# Reading a minibinder interface on aspartate kinase

The target is an aspartate kinase from the Terrabacteria group, possibly a single domain of it.

Target sequence: MKLNILDSTFSIVKIPPTATIPSWATTCDIFSITRTDEELSIVYPTDCLPINEEFEEVESDWKYIKVEGVLDFGLTGILASLANPLAENKISIFAICTFNMDYLLVKSHSIEKARFVLENEGHSFI

Starting binder, 87 residues: GPSSRVSLSINIVPYKKKGRSVYVFRVRARKGRKRYSETKVYPADEVEFDLKELLLDALRDFLEEYGPEDPELAEALREAIEEIESS

Here is the predicted structure of the unmutated complex.
Amino acid sequence: MKLNILDSTFSIVKIPPTATIPSWATTCDIFSITRTDEELSIVYPTDCLPINEEFEEVESDWKYIKVEGVLDFGLTGILASLANPLAENKISIFAICTFNMDYLLVKSHSIEKARFVLENEGHSFI
Amino acid sequence: GPSSRVSLSINIVPYKKKGRSVYVFRVRARKGRKRYSETKVYPADEVEFDLKELLLDALRDFLEEYGPEDPELAEALREAIEEIESS
Repeated sequence: MKLNILDSTFSIVKIPPTATIPSWATTCDIFSITRTDEELSIVYPTDCLPINEEFEEVESDWKYIKVEGVLDFGLTGILASLANPLAENKISIFAICTFNMDYLLVKSHSIEKARFVLENEGHSFI
Repeated sequence: GPSSRVSLSINIVPYKKKGRSVYVFRVRARKGRKRYSETKVYPADEVEFDLKELLLDALRDFLEEYGPEDPELAEALREAIEEIESS
């Protein structure tokens, strides 16, 4: 796979499923908003989050590994081919396991190791 | 709300297509085993200028396409559209 580590650092914000989509959640041009019956989950560039807002459930310091050239979520096994080597090397990941095959998040402190592991599996970074 | 049985996902991802910068807007919904998906691609300069309106247009198109098949899906989409419009 041809991979790209985005420059931005991301946060994962979780709020109640009945909450209104926050106005800040549609102001940056890279995001994921998912509402289920259990939560409203927002993956967002940390620098785009409102400065003066406290979040009850937020996990920060994530780096986004993007799969280049893949637009179709029907390509099964793509996420597993990335996630399995990382898990075998004890690198913590976050993946949105529903429809979003493009979202593989790795903690910032693990990004160098993640790059090395994925390159050894035959992937390349641009 | 009444959309608790429907999962709705909205994703915007940057992409390069033949040297041009674009954004891929994906709207996806699931109800039980039924799955609905639409993808729209916009030039990056249009997104930078008019992100909210392009997002609303993508959601309205999704509602028009699939809403007649599933009233609960339609309600979840109308709810999301109203929330974004008022923000």

The binder's first strand pairs with the target's, its L8, I10 and I12 making backbone hydrogen bonds to target R35, I33 and F31. Binder arginines lie against target F99 and D102, while its helices meet target T20, I21, T26 and T27.

All structures and binding effects here are computed estimates, still to be confirmed by experiment. Each round mutates the incumbent, the best binder so far.

## Round 1

Binder S9 hydrogen-bonds to target T34, and binder V13 rests against target K66. What does S9->F + V13->H do?

Prediction: Binding is much weaker, and the binder docks differently. F9 touches target T34 without a hydrogen bond, while H13 meets target S32, T98 and F99. The larger side chains may not fit the original pairing.

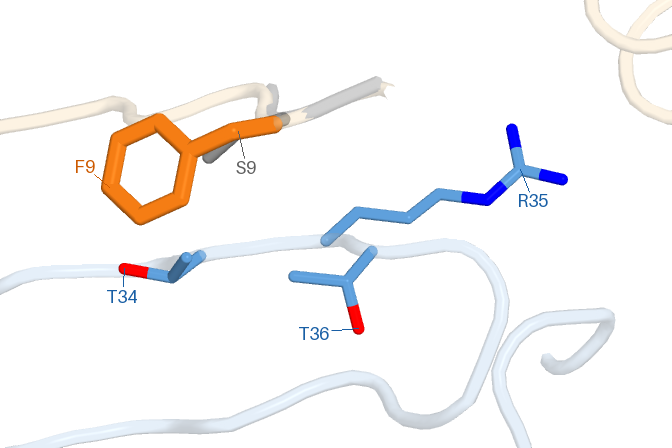
S9->F near target T34, R35 and T36, with the old binder overlaid on the new pose (old side chain gray, new orange, target residues blue). These views use one predicted model apiece and draw its polar contacts as dashes; a bond that most other predictions lack is treated as absent in the text.

## Round 2

Binder R35 leans on target F99, while binder K52 has no steady partner. How does R35->E + K52->R fare?

Prediction: The pair is expected to enhance affinity and becomes the incumbent. E35 only grazes target F99 and R52 stays unengaged. New contacts elsewhere may contribute: binder R5 reaches target D37, and binder Y15 hydrogen-bonds to the target G69 backbone.

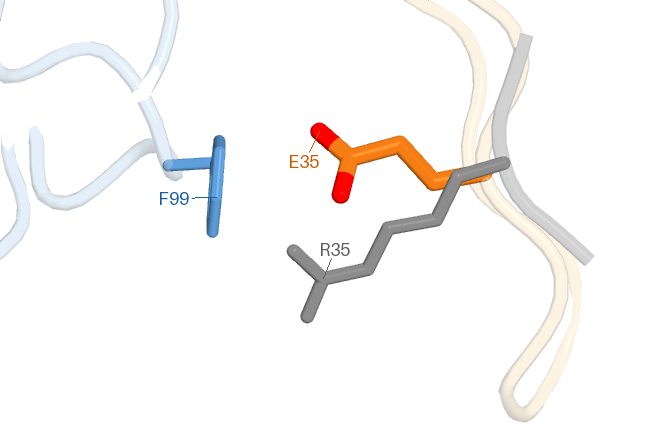
R35->E beside target F99.

## Round 3

Binder R28 touches target N100 and forms a salt bridge with target D102. What follows from R28->V?

Prediction: Binding is essentially unchanged, so the incumbent stays. Valine loses both contacts, but binder R26 now touches target N100 and may compensate.

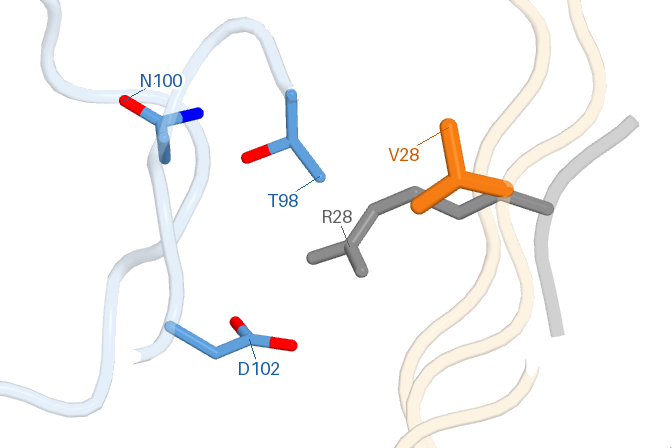
R28->V with target T98, N100 and D102.

## Round 4

Binder L8 and I10 pair through their backbones with target R35 and I33. What is the effect of L8->V + I10->L?

Prediction: The combination is strongly deleterious, leaving no reliable docking arrangement. Although both swaps are conservative, their altered branching may together unsettle the pairing strand.

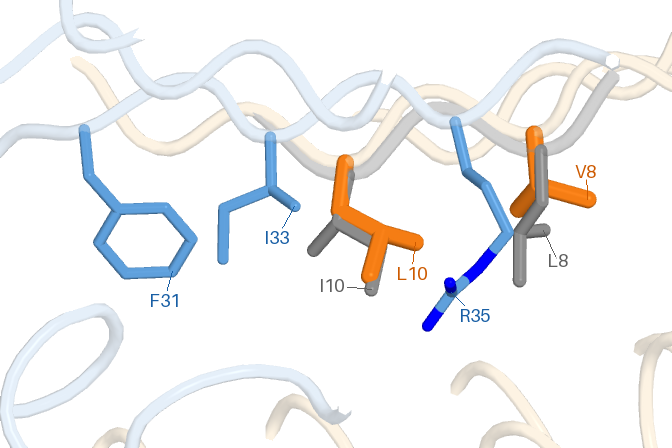
L8->V + I10->L near target F31, I33 and R35.

## Round 5

Binder I12 contacts target F31 and Y103, binder S87 touches target S23, and binder F49 has no steady partner. What about I12->M + F49->M + S87->Q?

Prediction: Binding is stronger, and all three are carried forward. M12 keeps the F31 pairing and reaches target D29, Q87 hydrogen-bonds to the backbone of target I21 and S23, and M49 stays unengaged. Longer reach may help, though no single mutation can be credited.

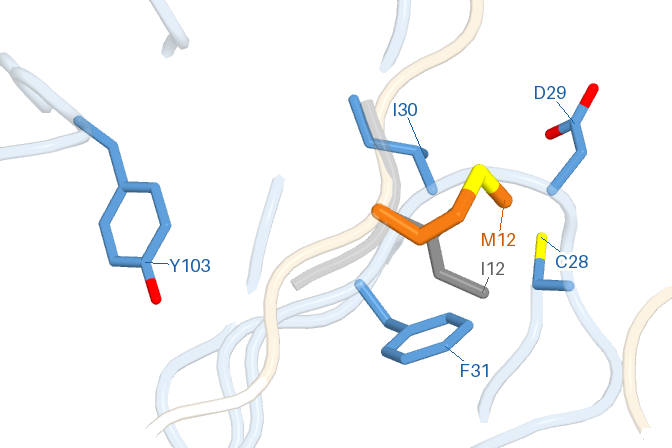
I12->M with target D29, I30, F31 and Y103.

## Round 6

Binder N11 hydrogen-bonds to target S32 and D102, and binder A29 brushes target F99. How does N11->W + A29->G compare?

Prediction: It is inferior by the score. W11 lies against target F73, D102 and Y103 but loses both hydrogen bonds, and binder S7 and S9 leave target F99. Lost polar pairing, or a strand loosened by glycine, could be responsible.

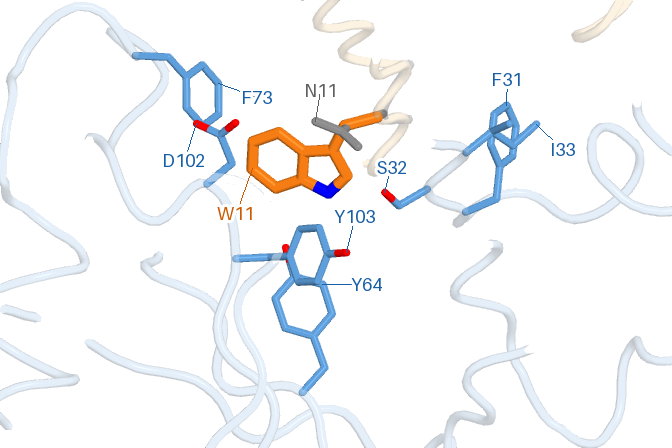
N11->W among target S32, F73, D102 and Y103.

## Round 7

Binder L51, in the second helix, touches target D29. What does L51->P do?

Prediction: The mutation is predicted to be beneficial and joins the incumbent. Proline makes no steady target contact, binder Y23 settles against target D29, and binder S9 loses a hydrogen bond to target N100. Removing a hydrophobic side chain from beside a carboxylate may help, but the contacts leave the cause uncertain.

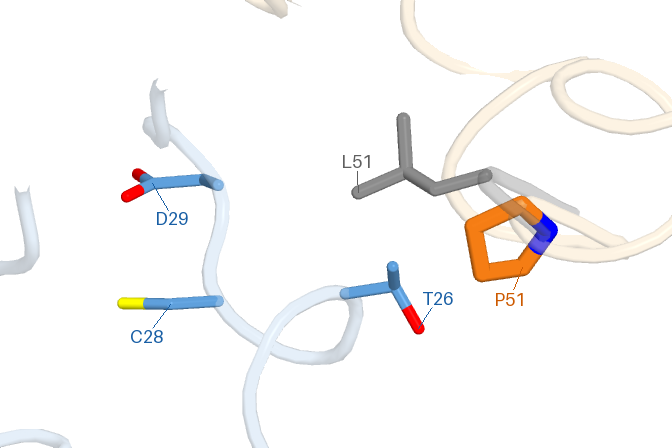
L51->P near target T26, C28 and D29.

## Round 8

Binder I10 pairs with target I33, and binder A29 skims target F99. What comes of I10->M + A29->G?

Prediction: Binding is sharply reduced. M10 keeps the pairing and adds packing against target I21 and I33, yet binder S9 and R28 leave target F99, and binder Y15 loses its bond to target V67. Either mutation might distort the binder's sheet.

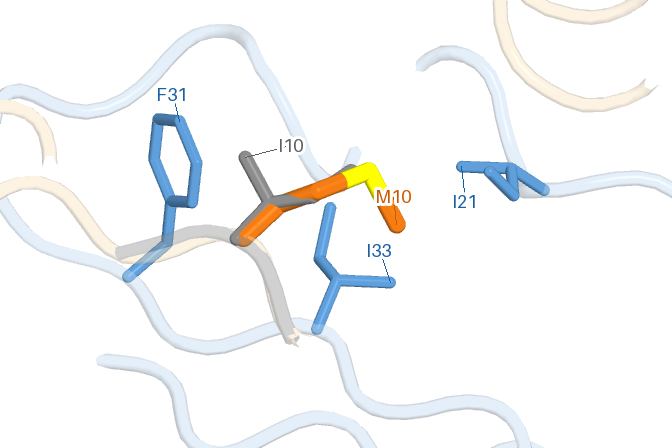
I10->M with target I21, F31 and I33.

## Round 9

Binder S7 touches target T36 and F99, binder I84 meets target I21, and binder R5 has no steady partner. How does R5->Y + S7->F + I84->L fare?

Prediction: A large drop in affinity is expected. Y5 merely grazes the target and L84 keeps its contact, while F7 trades target F99 for T34. Binder S9 also leaves F99, suggesting that an aromatic ring may crowd this patch.

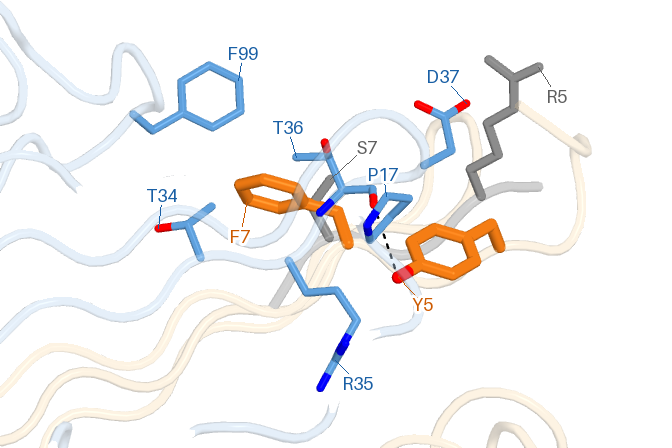
R5->Y + S7->F near target T34, R35, T36 and F99.

## Round 10

Binder S9 hydrogen-bonds to target T34 and sits against both T34 and F99, whereas binder Y36 and A44 lack steady partners. What about S9->T + Y36->W + A44->I?

Prediction: Binding is weaker. T9 retains the hydrogen bond but not the packing, and W36 and I44 stay off the target. Threonine's extra methyl may spoil the fit, though the other mutations could also matter.

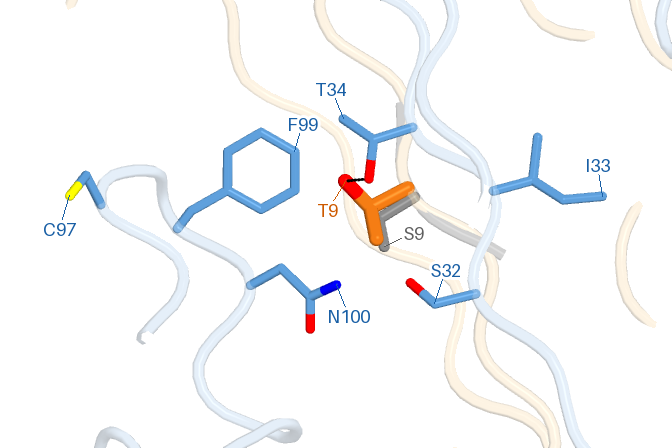
S9->T beside target S32, T34 and F99.

## Round 11

Binder V13 and P14 both contact target I30 and K66, while binder S37 has no steady partner. What does V13->M + P14->R + S37->A do?

Prediction: The set is strongly deleterious. M13 adds target Y64, R14 forms a salt bridge with target D29, and A37 stays unengaged. However, position 14 gives up I30 and K66, and binder Y15 loses its bond to target V67. Proline's rigidity may help position this segment.

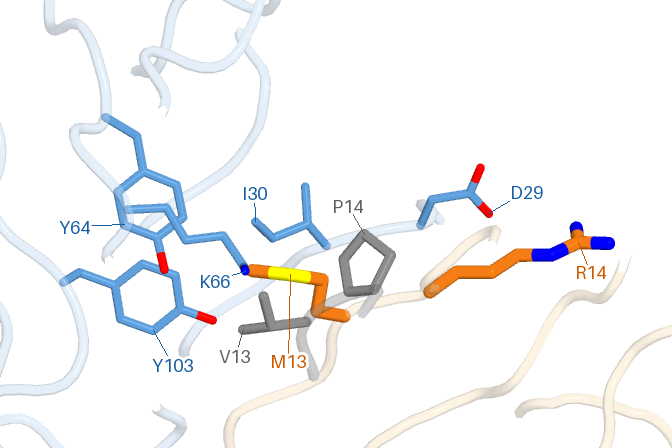
V13->M + P14->R with target D29, I30, Y64 and K66.

## Round 12

Binder L8 pairs with target R35, and binder I84 rests on target I21. How does L8->V + I84->L compare?

Prediction: The pair is expected to reduce affinity. Both contacts survive, so they do not explain the decline.

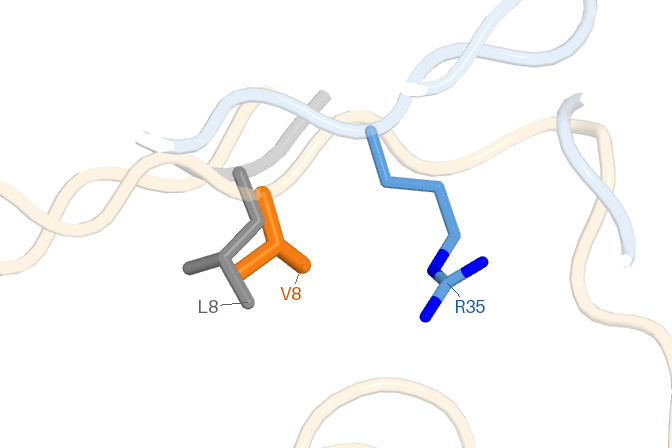
L8->V beside target R35.

## Round 13

Binder S9 contacts target T34 and F99, binder I10 pairs with target I33, and binder L59 has no steady partner. What follows from S9->T + I10->L + L59->I?

Prediction: The combination is about neutral and is not adopted. T9 keeps only its hydrogen bond, L10 preserves the pairing, and I59 stays off the target. Binder L55 gains target F31, so hydrophobic repacking might offset the lost contacts.

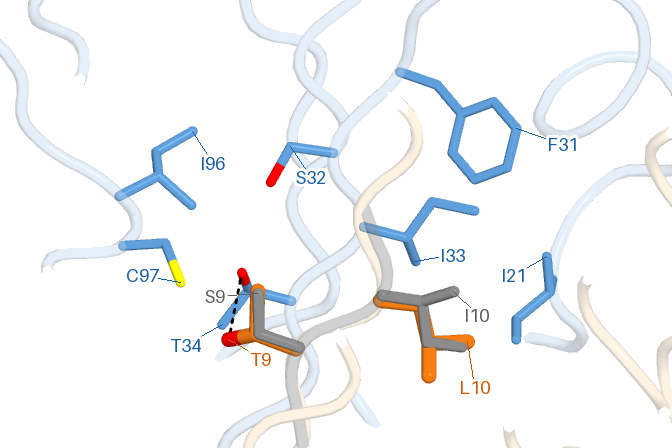
S9->T + I10->L near target F31, I33 and T34.

## Round 14

Binder L8 bonds to the backbone of target R35. What does L8->V do alone?

Prediction: Binding is reduced, although the backbone bond persists and binder L55 gains target F31. The contacts offer no explanation; perhaps the shorter, branched valine supports the strand less well.

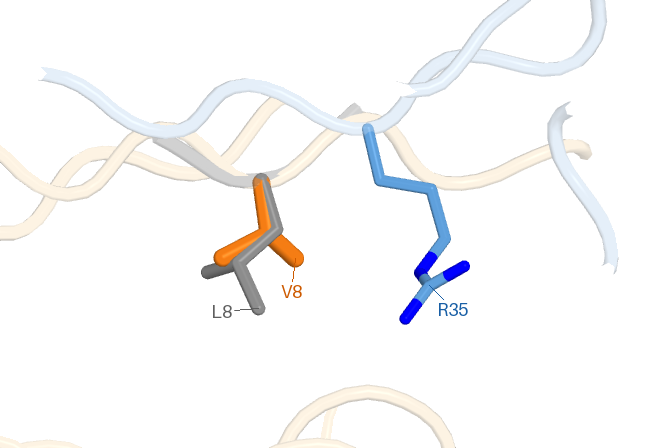
L8->V next to target R35.

## Round 15

Binder S9 hydrogen-bonds to target T34 and nestles against T34 and F99. How does S9->T fare by itself?

Prediction: It is inferior by the score. The hydrogen bond remains, but T9 loses its packing and binder R30 leaves target F99. Serine probably fits better, which suggests that the accompanying mutations compensated in round 13.

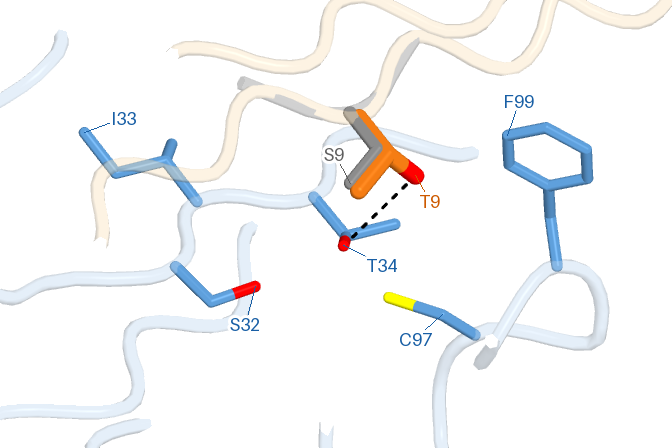
S9->T with target T34, C97 and F99.

## Round 16

Binder K40, in the third strand, has no steady target contact. What is the effect of K40->R?

Prediction: Binding is about the same, and the incumbent stands. Arginine keeps the charge and likewise finds no partner, which probably explains the tolerance.

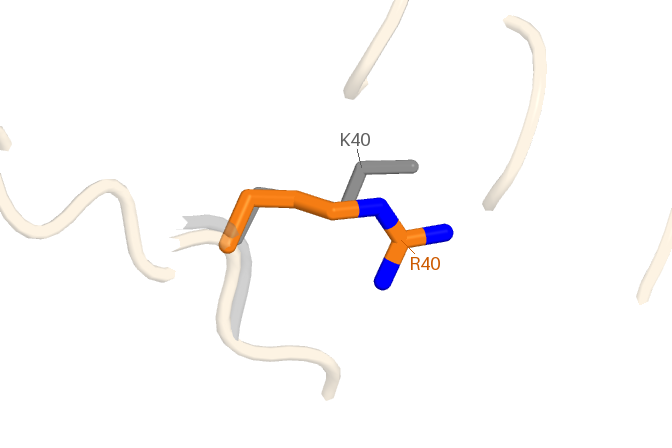
K40->R, with no target residue near enough to draw.

## Round 17

Binder L8 and I10 make backbone bonds to target R35 and I33. What does L8->E + I10->Q do?

Prediction: Binding is far weaker, with no dependable placement on the target. Polar side chains can still make backbone bonds, so the likelier problem is lost hydrophobic support for the strand.

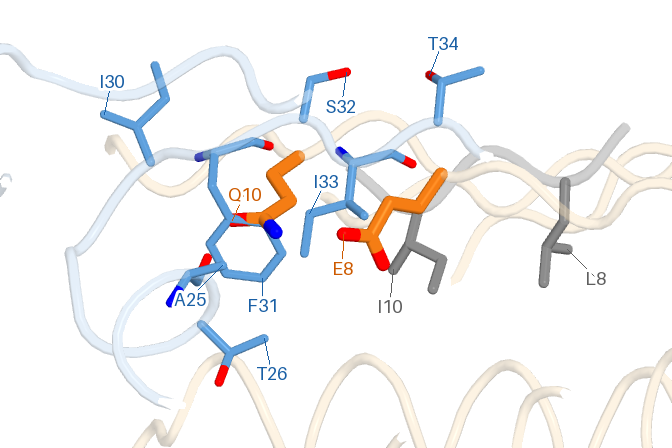
L8->E + I10->Q, overlaid on the earlier design's pose, near target F31, I33 and T34.

## Round 18

Binder Y15 touches target K66 and hydrogen-bonds to target V67 and D102. Binder V41 grazes target L71, and binder Q87 bonds to the target I21 backbone. How does Y15->I + V41->W + Q87->L compare?

Prediction: The trio is expected to reduce affinity greatly. I15 retains only target K66, W41 has no steady partner, and L87 lies against target I21, P22 and S23. The hydrogen bonds lost at binder positions 15 and 87 plausibly outweigh that packing.

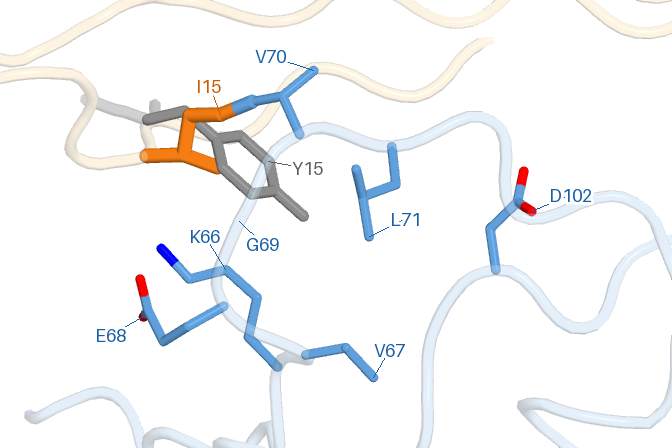
Y15->I with target K66, V67 and D102.

## What this target wants

The best design is the round 7 incumbent, carrying I12->M + R35->E + F49->M + L51->P + K52->R + S87->Q. Its modelled interface is confident, and its predicted binding is far stronger than the start's.

Final binder: GPSSRVSLSINMVPYKKKGRSVYVFRVRARKGRKEYSETKVYPADEVEMDPRELLLDALRDFLEEYGPEDPELAEALREAIEEIESQ

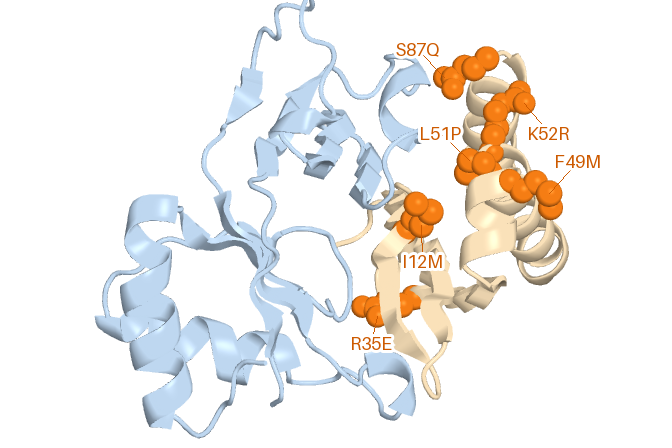
The final complex, with the target pale blue, the binder pale orange and the side chains changed from the start as orange spheres.

The predictions favor a strand paired with target F31, I33 and R35, with hydrophobic side chains at binder positions 8, 10 and 12. Leucine beats valine at 8, and serine beats threonine at 9, beside target T34 and F99. On evidence from combined mutations, they also favor a small binder residue at 7, asparagine at 11 for target S32, and V13, P14 and Y15 against target I30, K66 and V67. Binder Q87 supplies a hydrogen bond to the target I21 backbone, and proline is preferred to leucine at binder 51.

The predictions argue against bulky replacements along the pairing strand, making binder positions 8 and 10 both polar, and trading hydrogen bonds for hydrophobic contact. Glycine at binder 29 is also suspect, although it is never tested alone.